# Editing a minibinder against a DUF429 domain-containing protein

The target, a DUF429 domain-containing protein from Roseivirga: MVCGIDYGSKMAGTTSVCYIKEGVVKIERSTKKQDADAMILAFCQREQPELIALDAPLSLPGVYSAKDGFQDYFYRVCDKELKAMSPMFLGGLTARAMKLKAMLSEIKIIEAYPVFRAKALELHKFGYRGKTPDIKAILNKLGGVFATAEILSSHDMDALLCLEIGQRFLQKKTQRSGLVEEGVIYY

The starting binder, 65 residues long: DEYEYENVSWKDFSDEEKEEYAEFLALILYQGGGNPKVQKGVMKVIEHMGVDEDLVMRYLRKMEQ

The site is mostly loops, where the target presents Tyr73, Phe74, Tyr75, Met88 and Phe89, with Tyr64 on a neighboring helix. The binder meets it with an N-terminal loop and its first two helices. Every structure and outcome here is computed, not measured.

## Y21R+G41F

Binder Tyr21 hydrogen-bonds to the backbone of target Met88, and the backbone of binder Gly41 bonds to target Tyr64. Which way does predicted binding move with arginine and phenylalanine there?

Sharply downward, so the starting design stays. No reliable pose emerges. A ring may not fit where glycine lets helix 2 approach Tyr64, though Arg21 could also be responsible.

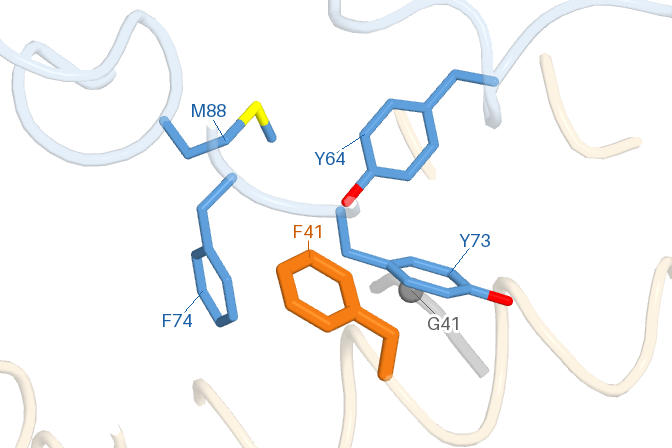
G41F near target Tyr64, Tyr73, Phe74 and Met88, with the old side chain gray, the new one orange and target residues blue. In every panel, a dashed line is a polar contact in that particular model; a bond that most other predictions lack is treated as absent in the text.

## E2R

Binder Glu2 only grazes target Lys83. Does arginine here deserve priority?

Yes, predicted binding rises, making this the best design so far. Arg2 forms salt bridges with target Asp55 and Glu111 and rests against Ala56, Pro57 and Leu90. Reaching these acids probably outweighs the like charge of nearby target Arg76.

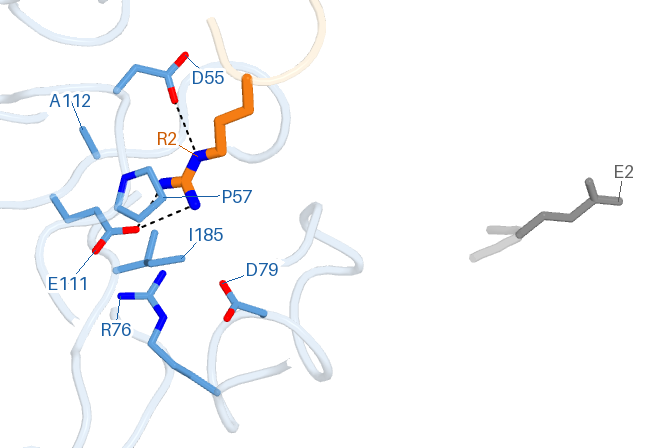
E2R near target Asp55, Arg76 and Glu111, with the old binder laid onto the new pose.

## E4P+K37R+E64Q

Binder Glu4 and Glu64 have no lasting contacts, while Lys37 touches target Val63 and bonds to the Phe70 backbone. What effect should we expect?

Essentially none, and the edits are dropped. Pro4 brushes target Met85, Gln64 stays clear, and Arg37 keeps the backbone bond but leaves Val63.

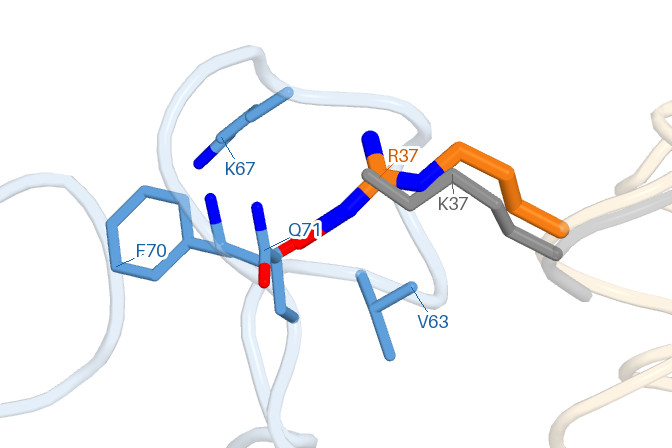
K37R near target Val63, Lys67 and Phe70.

## D1L+K37F+H48Y

Binder Asp1 pairs with target Arg129, though close to Asp55 and Asp158. Binder Lys37 bonds to Phe70, and His48 lies against Phe89. Will larger, less polar residues engage the target more strongly?

No, less strongly in the prediction, so they are discarded. Tyr48 adds contact with target Phe74, but Leu1 cannot form the salt bridge, nor Phe37 the hydrogen bond. Those losses may explain the decline.

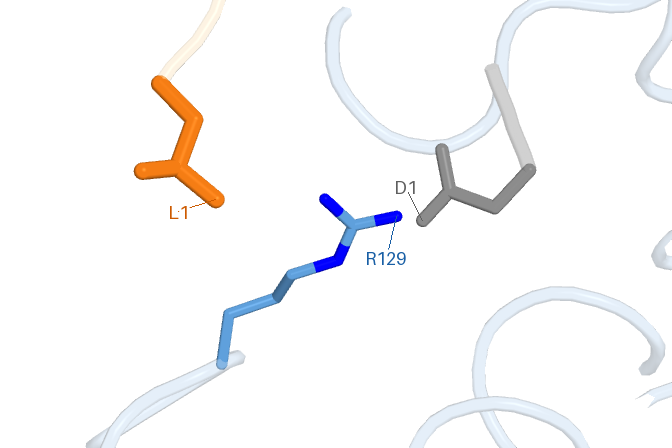
D1L near target Arg129, with the old binder laid onto the new pose.

## E4A+Y5F+K40G

Binder Glu4 is free, Tyr5 leans on target Leu90, and Lys40 lies along target Tyr73. How would this variant fare against the best design so far?

Likely worse, and it is set aside. Ala4 and Phe5 find no stable partner, Gly40 hardly reaches Tyr73, and binder Glu20 loses a salt bridge to target Lys10. Glycine may also loosen the helix.

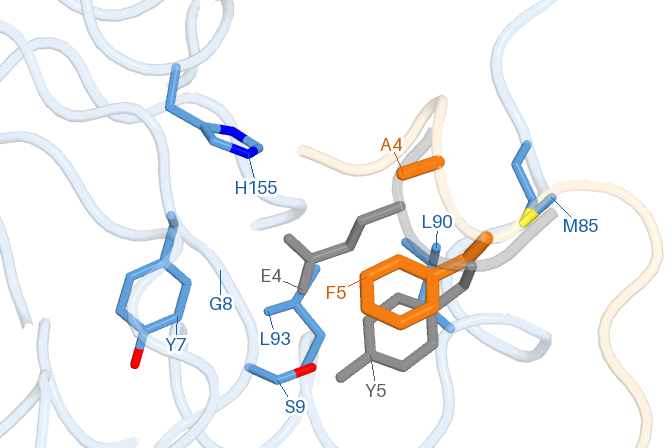
Y5F+E4A near target Met85, Leu90 and Leu93.

## R2D+Y21H+K37R

Binder Arg2 holds its salt bridges, while Tyr21 and Lys37 bond to the target backbone at Met88 and Phe70. How would you rate this combination?

Beneficial, by prediction, and it becomes the best design so far. His21 and Arg37 preserve their predecessors' contacts, while Asp2 gives up the salt bridges and just brushes target Tyr113. The contacts don't explain the gain, and no single edit can take credit.

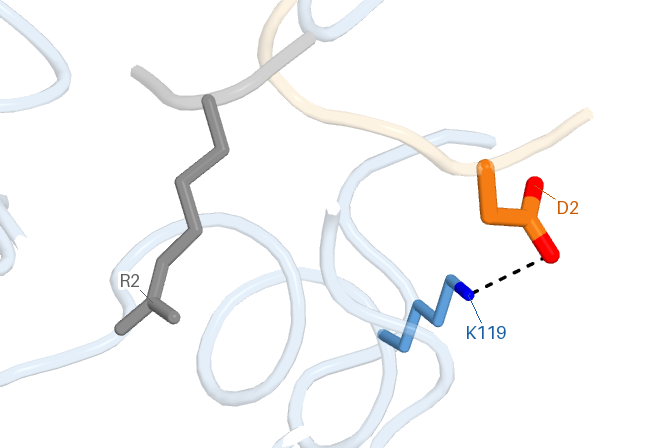
R2D near target Lys119, with the old binder laid onto the new pose.

## E16R+E17P+R37E

Binder Glu16 skims target Lys10 and Met11, Glu17 bonds to Ser9, and Arg37 to the Phe70 backbone. Where does predicted binding go?

Far down, so nothing is kept. The pose shifts, Arg16 and Pro17 are out of contact, and Glu37 bonds to target Tyr73 instead. Proline may disturb helix 1, and glutamate cannot donate a hydrogen bond to a backbone carbonyl.

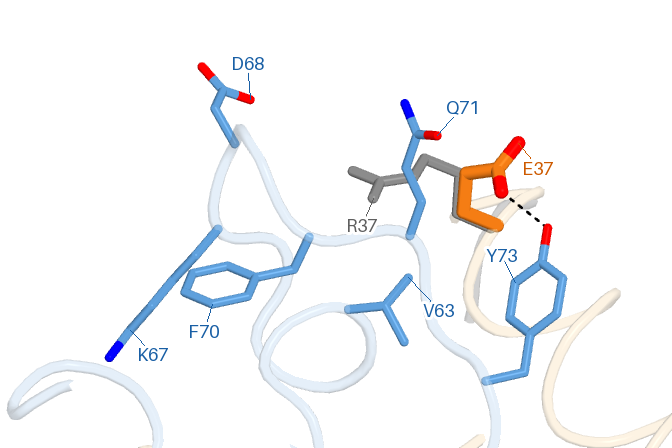
R37E near target Val63, Phe70 and Tyr73.

## D2E+V45W+M49L

Binder Asp2 is barely engaged, Val45 nestles against target Phe74 and Met88, and Met49 meets Phe89. Is this variant worth prioritizing?

No, predicted binding falls steeply, and it is dropped. Glu2 grazes target Lys83, Trp45 adds Phe89, and Leu49 loses it. Binder Glu17 and His21 lose their hydrogen bonds, perhaps because the bulky tryptophan pries the interface apart.

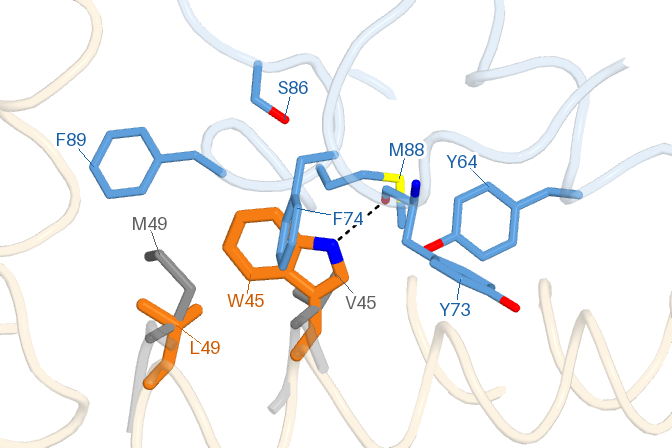
V45W+M49L near target Phe74, Met88 and Phe89.

## E6S

Binder Glu6 lightly touches target Met85. What is the expected effect of serine?

No real change, so Glu6 stays. Ser6 only skims target Tyr75 and Met85, suggesting that this position contributes little in this design.

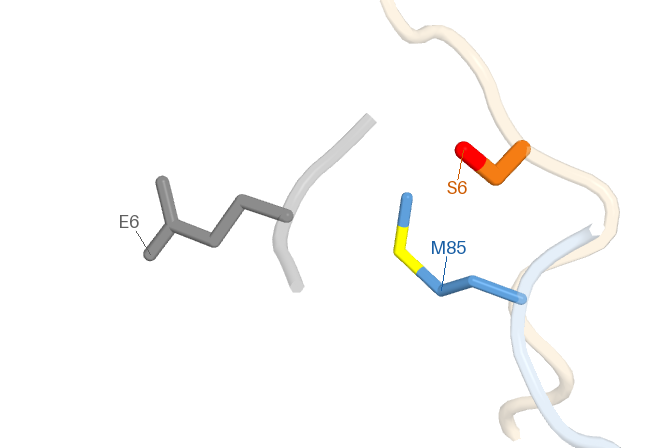
E6S near target Met85, with the old binder laid onto the new pose.

## E4P+Y5H

Binder Glu4 is still unengaged, and Tyr5 now rests on target Met85. Will proline and histidine tighten the hold?

No, the predicted hold is about the same, and neither edit is kept. Pro4 grazes Met85, while His5 lies against target Tyr75 and hydrogen-bonds to it, apparently an even trade.

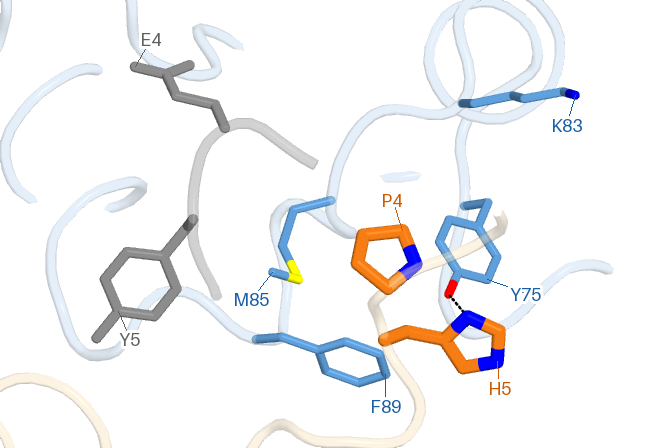
Y5H+E4P near target Tyr75, Met85 and Phe89, with the old binder laid onto the new pose.

## Y5W+N35Y+G41V

Binder Tyr5 touches target Met85, Asn35 brushes Ala66, and Gly41 bonds to Tyr64. How would larger residues at these positions fare?

Likely far worse, and they are discarded. The complex cannot be placed with confidence. Both variants replacing Gly41 end this way, suggesting there is no room for a side chain, although neither isolates that edit.

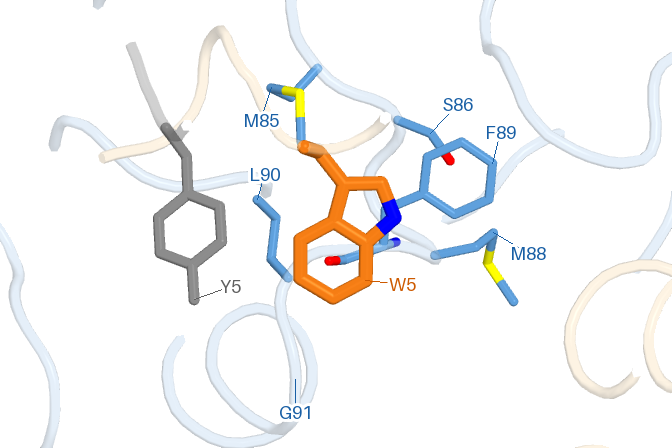
Y5W near target Met85, Phe89 and Leu90, with the variant laid onto the earlier design's pose.

## F13V+I28Y+N35A

Binder Phe13 covers target Gly91, Ile28 fits against Leu60 and Tyr64, and Asn35 skims Ala66. How do these edits rate?

Very harmful, by prediction, so none is kept. Val13 and Ala35 lose touch, and Tyr28 retains only Leu60. The pose shifts, breaking the hydrogen bonds of binder His21 and Arg37. Valine may be too short and tyrosine too bulky.

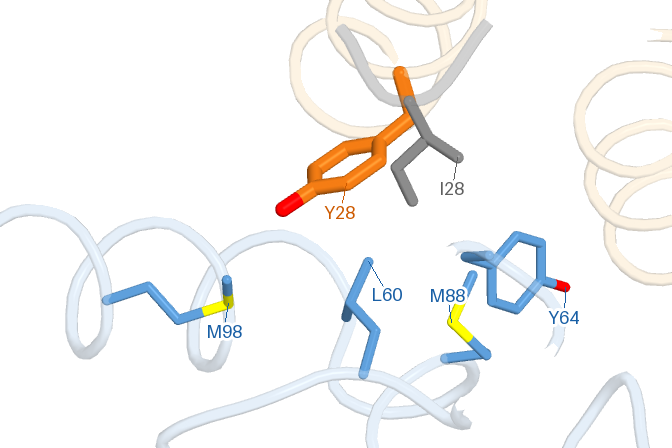
I28Y near target Leu60, Tyr64 and Met88.

## F13L+K40R+V42L

Binder Phe13 sits over target Gly91, Lys40 lies along Tyr73, and Val42 hardly meets Tyr64. Which direction does predicted binding take?

Steeply downward, and the variant is dropped. Arg40 keeps Tyr73 and Leu42 settles against Tyr64, but Leu13 loses Gly91. As with valine, the missing ring is a plausible cause, since a flat face suits the backbone that glycine leaves exposed.

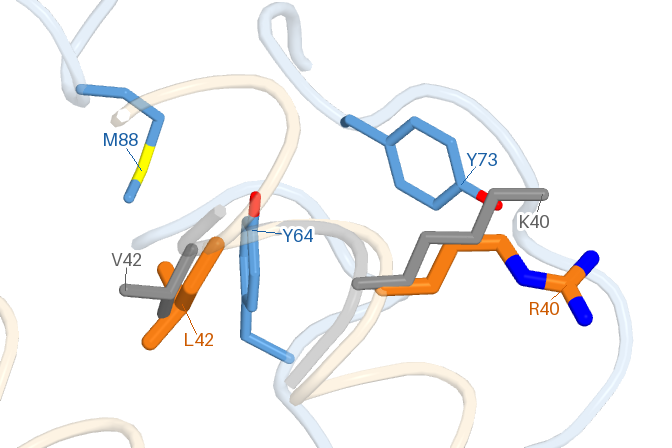
K40R+V42L near target Tyr64, Tyr73 and Met88.

## E4P+E16L

Binder Glu4 has no regular partner, and Glu16 skims target Lys10 and Met11. Should this pair take priority?

Yes, predicted binding rises, giving a new best design so far. Pro4 tucks against target Phe74, Tyr75 and Phe89, and Leu16 against Met11. Binder Tyr5 and Glu6 gain hydrogen bonds to Tyr75 and the Ser86 backbone, respectively. Both edits give nonpolar surfaces a partner, but earlier Pro4 variants were neutral, so Leu16 or the combination may matter.

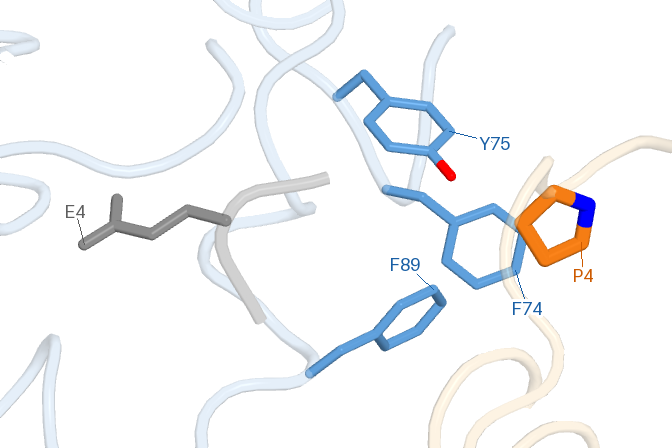
E4P near target Phe74, Tyr75 and Phe89, with the old binder laid onto the new pose.

## H21V

Binder His21 bonds to the backbone of target Met88 and touches Gly91. What should we expect from valine?

Much weaker predicted binding, so His21 stays. Val21 still touches Gly91 but cannot make the hydrogen bond, and binder Tyr5 and Glu6 lose their bonds to Tyr75. This lone edit suggests that the bond to Met88 helps seat the wider interface.

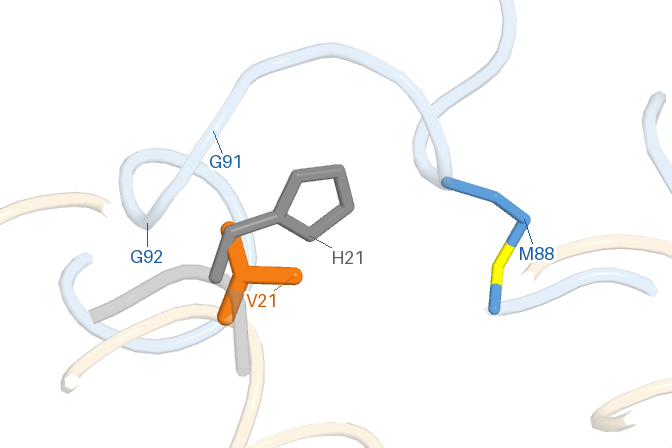
H21V near target Met88, Gly91 and Gly92.

## What this target wants

The overall best design carries E2D+E4P+E16L+Y21H+K37R and is predicted to bind far better than the start, with a confidently modelled interface.

Its sequence: DDYPYENVSWKDFSDLEKEEHAEFLALILYQGGGNPRVQKGVMKVIEHMGVDEDLVMRYLRKMEQ

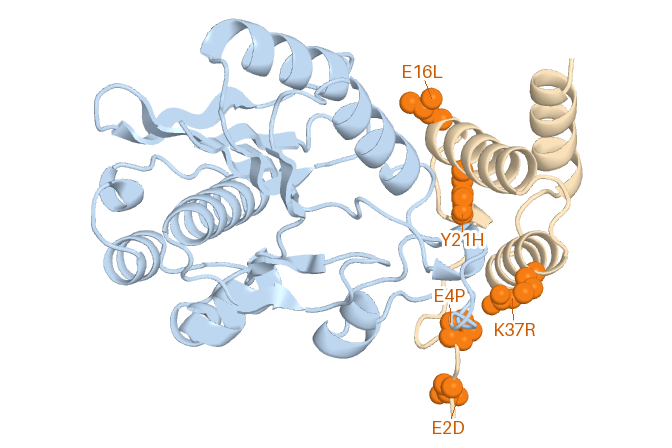
The final complex, with the target pale blue, the binder pale orange and side chains that differ from the start as orange spheres.

The predictions favor hydrogen bonds to the target's exposed backbone, from histidine or tyrosine at binder position 21 to Met88, and from arginine or lysine at 37 to Phe70. Around these they favor close nonpolar contact: binder Phe13 over target Gly91, Phe24 and Ile28 against Leu60, Gly41 beside Tyr64, and Val45 and Met49 against Phe89. Binder Pro4 and Leu16 together extend that contact, while position 2 need not form a salt bridge.

They disfavor losing either backbone bond, shrinking Phe13, putting proline at 17, or adding bulk at 28, 41 or 45. Of these warnings, only the one for position 21 rests on an edit tested alone.